Scientist: The target is the thiol:disulfide interchange protein DsbD N-terminal domain-containing protein from a Candidatus Aminicenantes bacterium.

Target sequence: MKRCIFLFLFIFSISLSPFAEEDDVLRIEGSVSPKSLSRGQEGKIILKLTVQEGLTVNPQPSFSIEFSPCEAIIFSKEAFTDADLDIEILEEMGEEYLNLKDPVEIPFTVSPDAEKGKHLLEGKIKYFVCSKEEGWCLKSSSKFSVSVSISE

Starting minibinder: GLPLRAFPIVDGEDIILRVVPEADADAYWRRLSGAARRRIRRSERRVAEILSPEQRRRMYAKAREFYERYAGEADEPGVIEIRFNAPFFAN

Co-folded model of the target and the binder:
């Protein structure tokens, strides 16, 4: 007895498992300004943050951005809050959330001893994403990386 | 699906669930401080006072959905934390 049709159903089930389209609740697009930096120069990390439609990123309980150690890059803090970054807090129906329409800018200085070339700077955002319509918040984190080019 | 265990904390009107695979639940529990364990035990009793059995089933079903969808984005690997506003959730 052959079951060729049922093998098709098995393959169909496998095809549905991987969701490459599974959207992150927070998409992070990072860049550096200026695009090429000298030793000792000040620059900024620019993060465009896009939250999934229907959800908000709230300042409470907490919001922070952290960077992995990088000898070429000096930050003033180990972690930056929404207040540190002057992110505007909006309010709707008694609930506060972050205004992420504009990119977030994080200042840094290139170490005077930095090696020339490209450096991969890794970071993580820790946040709470909330649905007002469904009454929940999810504690989340999202990783990102940016390339910092040091020319002289 | 994957067996899960949830550890509740009541915080005002909210219920915070920390969700782990059942296989990891004993190790997770052992990592907690004594104070955290006591608070979870009190919160388990409080949840039963706040939510009906049906509402608890719905809350845990939602927590499973979130684990399956978002565990890969969790701050702590294999641990999801979800805060439910109990009045909103009960409607």
């Amino acid at each position: 007895m052959k079951r060729c049709i049922f093998l098709f159903l098995f393959i169909f089930s496998i095809s549905l498992s991987p969701f490459a389209e599974e959207d992150d609740v927070l998409r992070i697009e990072g860049s550096v300004s200026p695009k090429s930096l000298s030793r000792g120069q000040e620059g900024k990390i620019i993060l465009k943050l896009t939250v999934q439609e229907g959800l908000t990123v709230n300042p409470q309980p907490s919001f922070s951005i952290e960077f992995s150690p990088c000898e070429a890059i000096i930050f003033s803090k180990e972690a930056f809050t929404d207040a540190d970054l002057d992110i505007e807090i909006l309010e709707e129906m008694g609930e506060e959330y972050l205004n992420l329409k504009d990119p977030v800018e994080i200042p840094f200085t290139v170490s005077p001893d930095a090696e020339k070339g490209k450096h991969l700077l890794e970071g993580k955002i820790k946040y709470f994403v909330c649905s007002k319509e469904e009454g929940w918040c999810l504690k989340s984190s999202s990783k990102f990386s940016v390339s910092v080019s040091i020319s002289e | 699906g994957l067996p899960l265990r949830a550890f509740p904390i009541v915080d005002g009107e909210d219920i915070i669930l920390r969700v782990v695979p059942e296989a990891d639940a004993d190790a997770y529990w052992r990592r907690l401080s004594g104070a955290a364990r006591r608070r979870i035990r009190r919160s388990e009793r409080r949840v039963a006072e706040i939510l009906s059995p049906e509402q608890r089933r719905r809350m845990y079903a939602k927590a499973r959905e979130f684990y399956e969808r978002y565990a890969g984005e969790a701050d702590e690997p294999g641990v999801i934390e979800i805060r439910f506003n109990a009045p909103f959730f009960a409607n």

Colleague: All structures and outcomes here are computed predictions, with nothing measured in a lab.

Scientist: The binder's Arg83, on strand 3, makes a backbone hydrogen bond with the target's Cys137. Tell me whether phenylalanine in place of Arg83 leaves predicted binding better or worse than at the start.

Colleague: Worse. The backbone bond survives and the ring rests against the target's Phe128 and Cys137, so the contacts don't explain the drop.

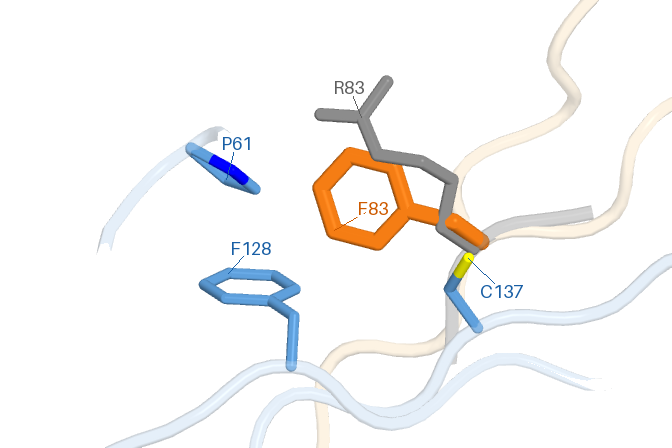
Phenylalanine (orange) in place of Arg83 (gray), with the target's Pro61, Phe128 and Cys137 in blue. The close-ups each come from a single predicted structure, whose polar contacts are dashed; the description keeps to bonds found in a majority of the models.

Scientist: On the same strand, Asn85 bonds backbone to backbone with the target's Gly135. Would a variant with proline in place of Asn85 be predicted to bind weaker or stronger?

Colleague: Weaker, most likely. Proline touches Gly135, but the bond is gone, probably because proline has no backbone NH to donate. The binder's Phe84 and Phe88 also lose contact with the target's Trp136 and Gly135, respectively.

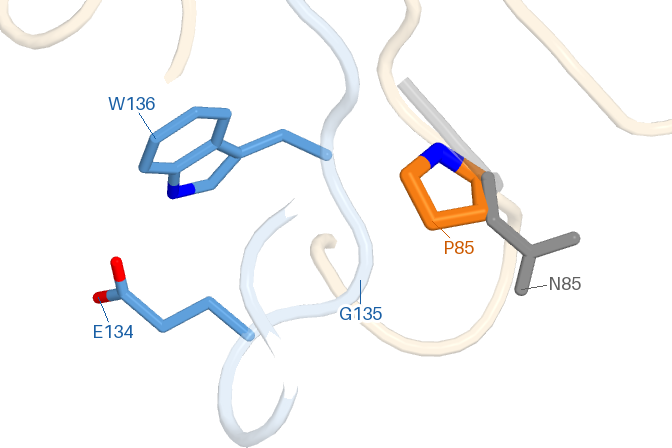
Proline in place of Asn85, with the target's Glu134, Gly135 and Trp136.

Scientist: Glu81, also on strand 3, meets the target's Lys139 through packing, a backbone hydrogen bond and a salt bridge. Describe the change in predicted affinity with aspartate in place of Glu81.

Colleague: It falls sharply, and the binder can't be placed reliably. Aspartate keeps the charge but is one carbon shorter, so reach may matter here.

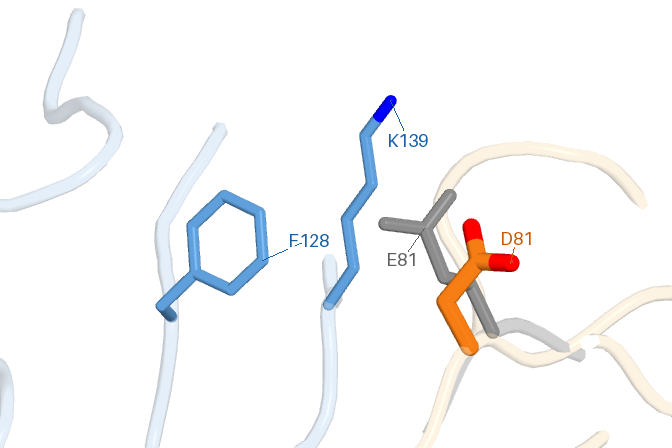
Aspartate in place of Glu81, with the target's Phe128 and Lys139.

Scientist: Phe66, on the binder's helix 3, lies against the target's Trp136. Is the modelled interaction likely to be reinforced by tryptophan in place of Phe66?

Colleague: No, it is likely badly undermined, and no dependable bound arrangement emerges. The larger ring may not fit comfortably beside Trp136.

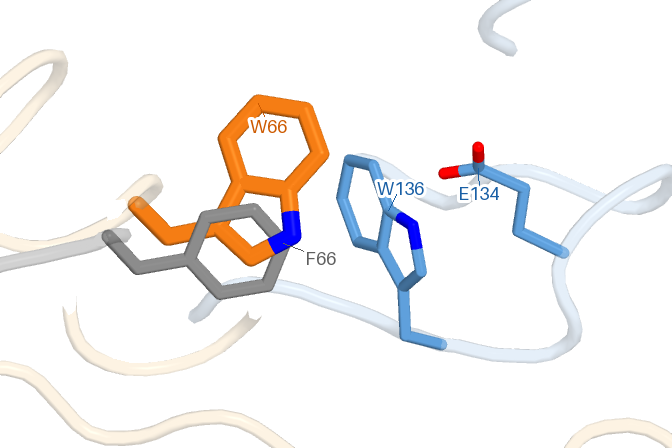
Tryptophan in place of Phe66, with the target's Glu134 and Trp136.

Scientist: Glu73, in a binder loop, touches the target's Asp24 and shares a backbone hydrogen bond with its Ser141. What is the expected affinity change for glutamine in place of Glu73?

Colleague: An increase, making this the best design so far. The binder shifts, keeps the Ser141 bond and adds a hydrogen bond from Gln73 to the target's Ser140. The neutral amide probably also relieves repulsion from Asp24.

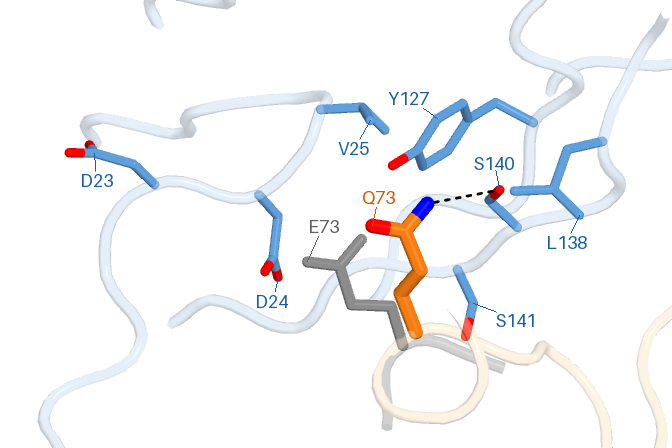
Glutamine in place of Glu73, with the target's Asp24, Ser140 and Ser141.

Scientist: Tyr70, on helix 3, sits against the target's Val25 and Leu138. Does methionine in place of Tyr70 leave predicted binding better or worse than the best design so far?

Colleague: Far worse. Methionine reaches both residues, but the binder moves, its Gln73 loses the bond to Ser140, and its Asp75 leaves the target's Ser141. A rigid ring may brace the binder better than a flexible chain does.

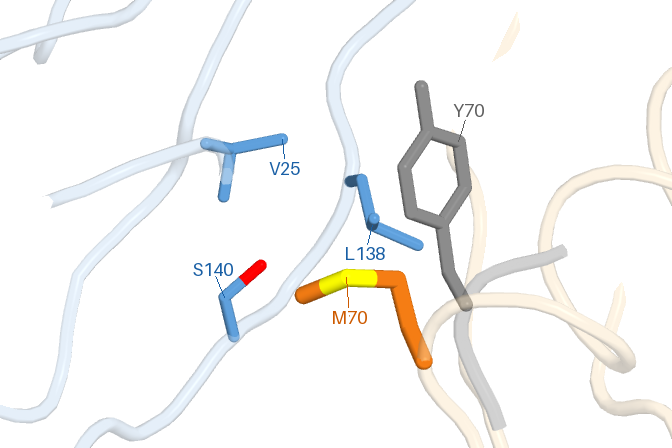
Methionine in place of Tyr70, with the target's Val25, Leu138 and Ser140.

Scientist: Arg83 still has its backbone bond to the target's Cys137. Would you expect weaker or stronger binding with leucine in place of Arg83?

Colleague: Weaker is the prediction. Leucine keeps that bond and touches the target's Phe128, while the binder shifts and its Asp75 loses contact with Ser141. Phenylalanine also does worse, so this position may prefer a polar or charged side chain.

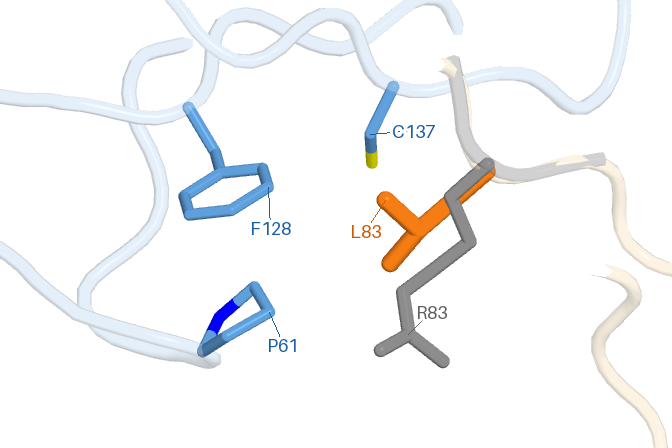
Leucine in place of Arg83, with the target's Pro61, Phe128 and Cys137.

Scientist: Ile80, on strand 3, only grazes the target's Leu138. Describe the change in predicted affinity with leucine in place of Ile80.

Colleague: It rises, and the mutation is carried forward. The binder resettles, with Leu80 and Ile82 against Leu138 and Asn85 against the target's Gly135. Leucine's different branching seems to give a closer fit. That apparently outweighs two losses: binder Lys62's salt bridge with target Glu134, and binder Phe88's contact with target Glu133.

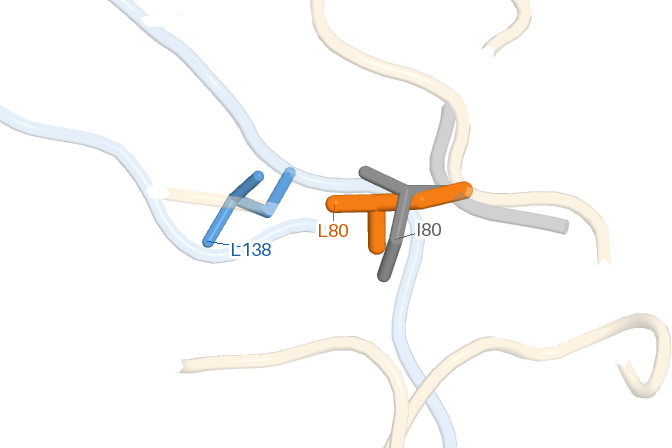
Leucine in place of Ile80, with the target's Leu138.

Scientist: Gln73 now touches and hydrogen-bonds to the target's Ser140, besides its backbone bond to Ser141. Is the modelled interaction reinforced by phenylalanine in place of Gln73?

Colleague: No, it is likely much undermined. The backbone bond remains, but the ring lies against the target's Asp24, and the binder's Phe66 loses a contact with Leu138. Giving up the Ser140 bond is a plausible cause.

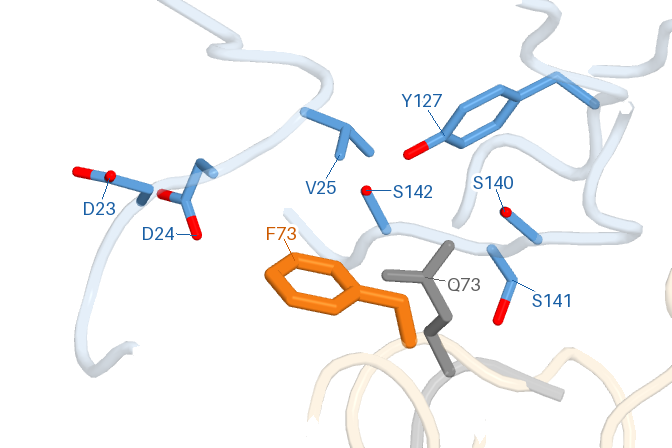
Phenylalanine in place of Gln73, with the target's Asp24, Ser140 and Ser141.

Scientist: Lys62, on helix 3, hardly reaches the target's Glu134. What affinity change is expected with arginine in place of Lys62?

Colleague: An increase, so this variant becomes the best design so far. Arg62 forms a salt bridge with Glu134, probably because its longer side chain and broad charged tip span the gap more easily.

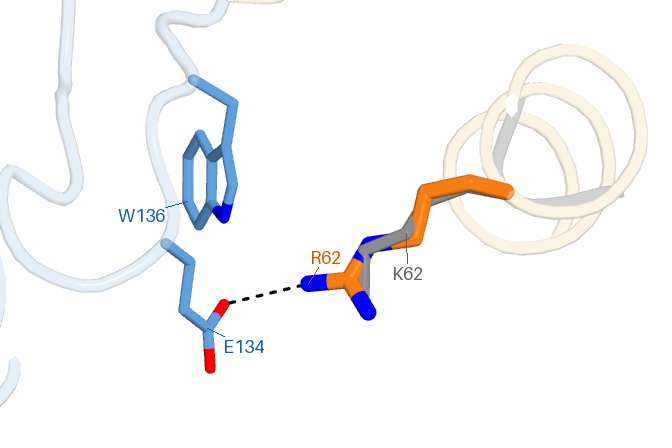
Arginine in place of Lys62, with the target's Glu134 and Trp136.

Scientist: Leu80 rests on the target's Leu138. Tell me whether glutamate in place of Leu80 makes predicted binding better or worse.

Colleague: Much worse, with no trustworthy placement of the binder. Pressing a charge against a hydrophobic side chain probably strips away water without offering a partner in return.

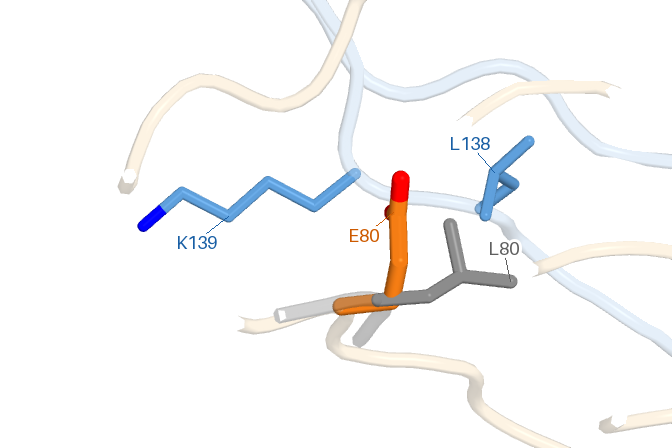
Glutamate in place of Leu80, with the target's Leu138 and Lys139.

Scientist: Ala74, in the binder's loop, just brushes the target's Lys139 and Ser141. Would glycine in place of Ala74 give weaker or stronger predicted binding?

Colleague: Far weaker, most likely. Glycine's own contacts are equally faint, but its neighbour Gln73 lets go of the target's Ser140, and Asp75 stops packing against Lys139. Added flexibility may unsettle the loop.

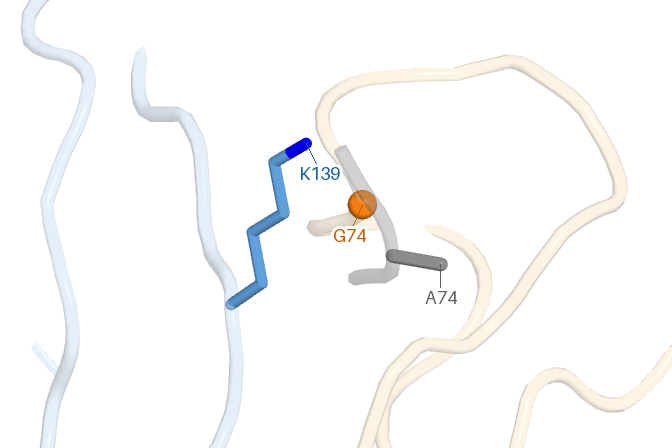
Glycine in place of Ala74, with the target's Lys139.

Scientist: Phe66 now contacts the target's Trp136 and Leu138. Describe what leucine in place of Phe66 does to predicted affinity.

Colleague: It holds steady, and Phe66 stays. Leucine keeps only Trp136, and the binder's Asn85 stops packing against Gly135. Other binder residues may compensate: Tyr70 reaches Trp136, while Asp75 trades its salt bridge with Lys139 for a backbone bond and touches Ser140.

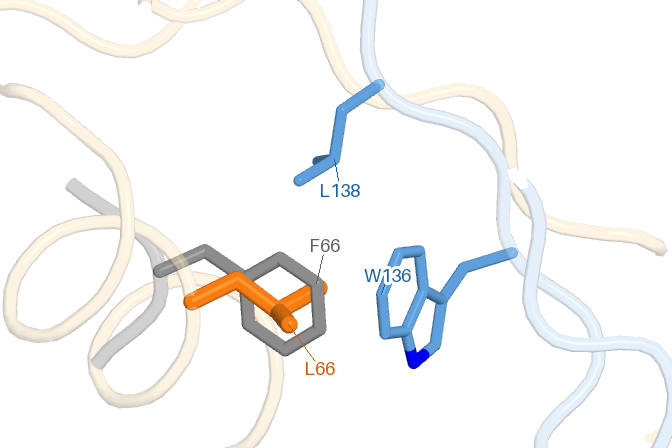
Leucine in place of Phe66, with the target's Trp136 and Leu138.

Scientist: Gln73 bonds to the target's Ser140 and Ser141. Is the predicted interaction reinforced by serine in place of Gln73?

Colleague: No, it is likely severely undermined. Serine retains only the backbone bond to Ser141 and seems too short to engage Ser140. The binder's Asp75 gains a backbone bond with Lys139 and a contact with Ser140, apparently to little avail.

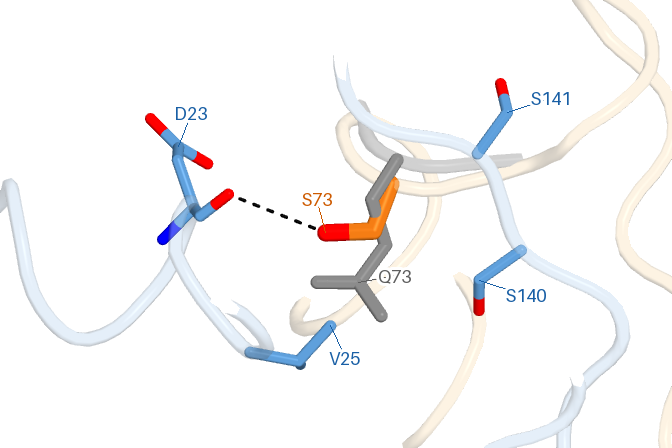
Serine in place of Gln73, with the old binder laid onto the new pose and the target's Ser140 and Ser141 drawn.

Scientist: Starting from those same Ser140 and Ser141 contacts, what is the expected affinity change for lysine in place of Gln73?

Colleague: A large decrease. Lysine keeps the backbone bond and forms a salt bridge with the target's Asp24, but leaves Ser140. Glutamate, phenylalanine and serine lack the Ser140 bond too, which suggests it matters more than pairing charges.

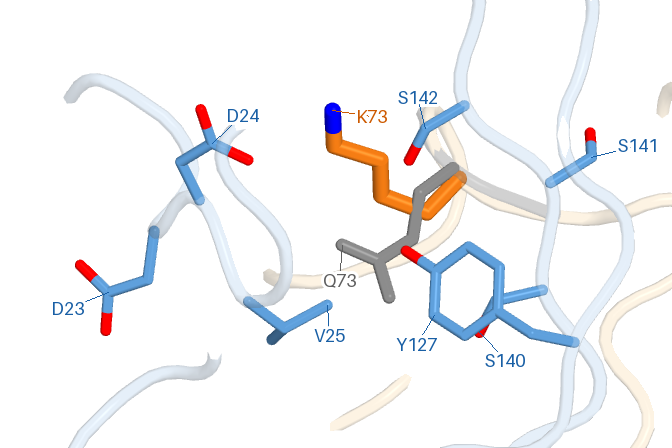
Lysine in place of Gln73, with the target's Asp24, Ser140 and Ser141.

Scientist: Asn85 touches the target's Gly135 and bonds to its backbone. Does isoleucine in place of Asn85 leave predicted binding better or worse?

Colleague: Neither; it looks about equal, so Asn85 stays. Both Gly135 contacts persist, though the binder's Phe84 and Phe88 come away from the target's Trp136 and Glu134. Set beside proline, this suggests the backbone bond counts for more than the side chain.

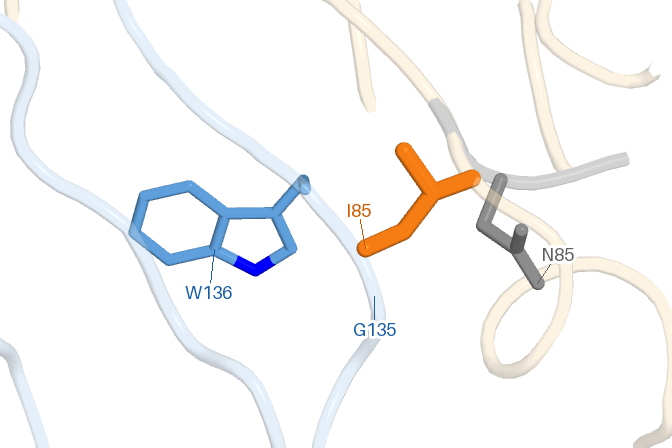
Isoleucine in place of Asn85, with the target's Gly135 and Trp136.

Scientist: In the best design so far, Phe66 touches the target's Leu138 as well as Trp136. Would tryptophan in place of Phe66 make predicted binding weaker or stronger in this setting?

Colleague: Much weaker, most likely. Tryptophan keeps only Trp136. The surrounding contacts rearrange much as with leucine, but the binder's Gln73 also stops packing against Ser140, so the extra bulk may disturb the loop's fit.

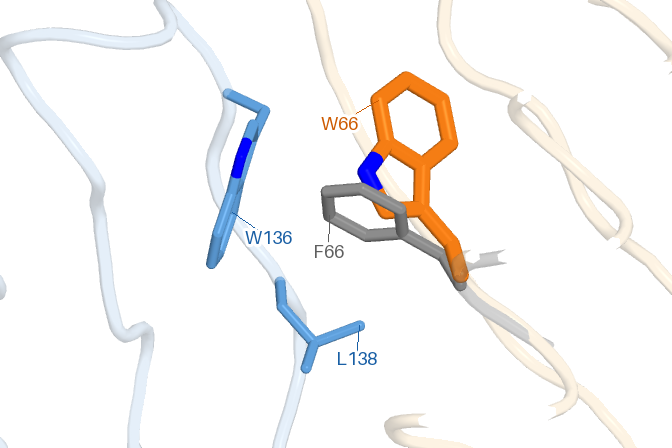
Tryptophan in place of Phe66, with the target's Trp136 and Leu138.

Scientist: Tyr70 lies against the target's Val25 and Leu138. Describe the change in predicted affinity with tryptophan in place of Tyr70.

Colleague: It holds steady, and Tyr70 is retained. Tryptophan keeps both contacts and adds the target's Trp136. Given methionine's result, an aromatic ring appears to be what matters.

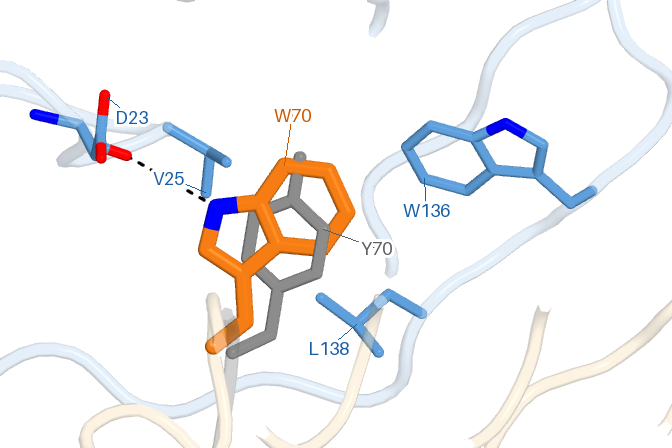
Tryptophan in place of Tyr70, with the target's Val25, Trp136 and Leu138.

Scientist: Which variant ranks highest overall?

Colleague: The one with glutamine in place of Glu73, leucine in place of Ile80 and arginine in place of Lys62. It is predicted to bind far better than the start, with a confidently modelled interface.

Its sequence: GLPLRAFPIVDGEDIILRVVPEADADAYWRRLSGAARRRIRRSERRVAEILSPEQRRRMYARAREFYERYAGQADEPGVLEIRFNAPFFAN

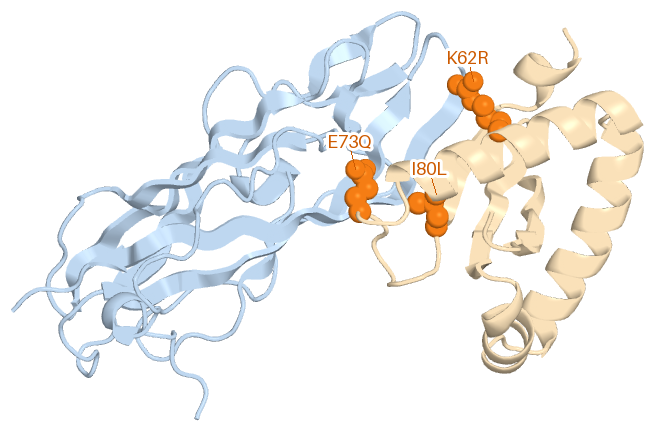
The whole final complex, with the target pale blue, the binder pale orange and the side chains that differ from the start as orange spheres.

Scientist: What does this target want from a binder?

Colleague: The predictions favor backbone pairing between binder positions 73, 81, 83 and 85 and the target's Ser141, Lys139, Cys137 and Gly135, respectively. They also favor hydrophobic cover for the target's Val25, Trp136 and Leu138: phenylalanine or leucine at binder position 66, tyrosine or tryptophan at 70, and leucine at 80, alongside Ile82 and Phe84. Among the binder's polar residues, they prefer Gln73 facing Ser140, Arg62 facing Glu134, and keeping Glu81 and Arg83.

In the binder, they disfavor tryptophan at 66, methionine at 70, any tested alternative to glutamine at 73, glycine at 74, glutamate at 80, aspartate at 81, phenylalanine or leucine at 83, and proline at 85.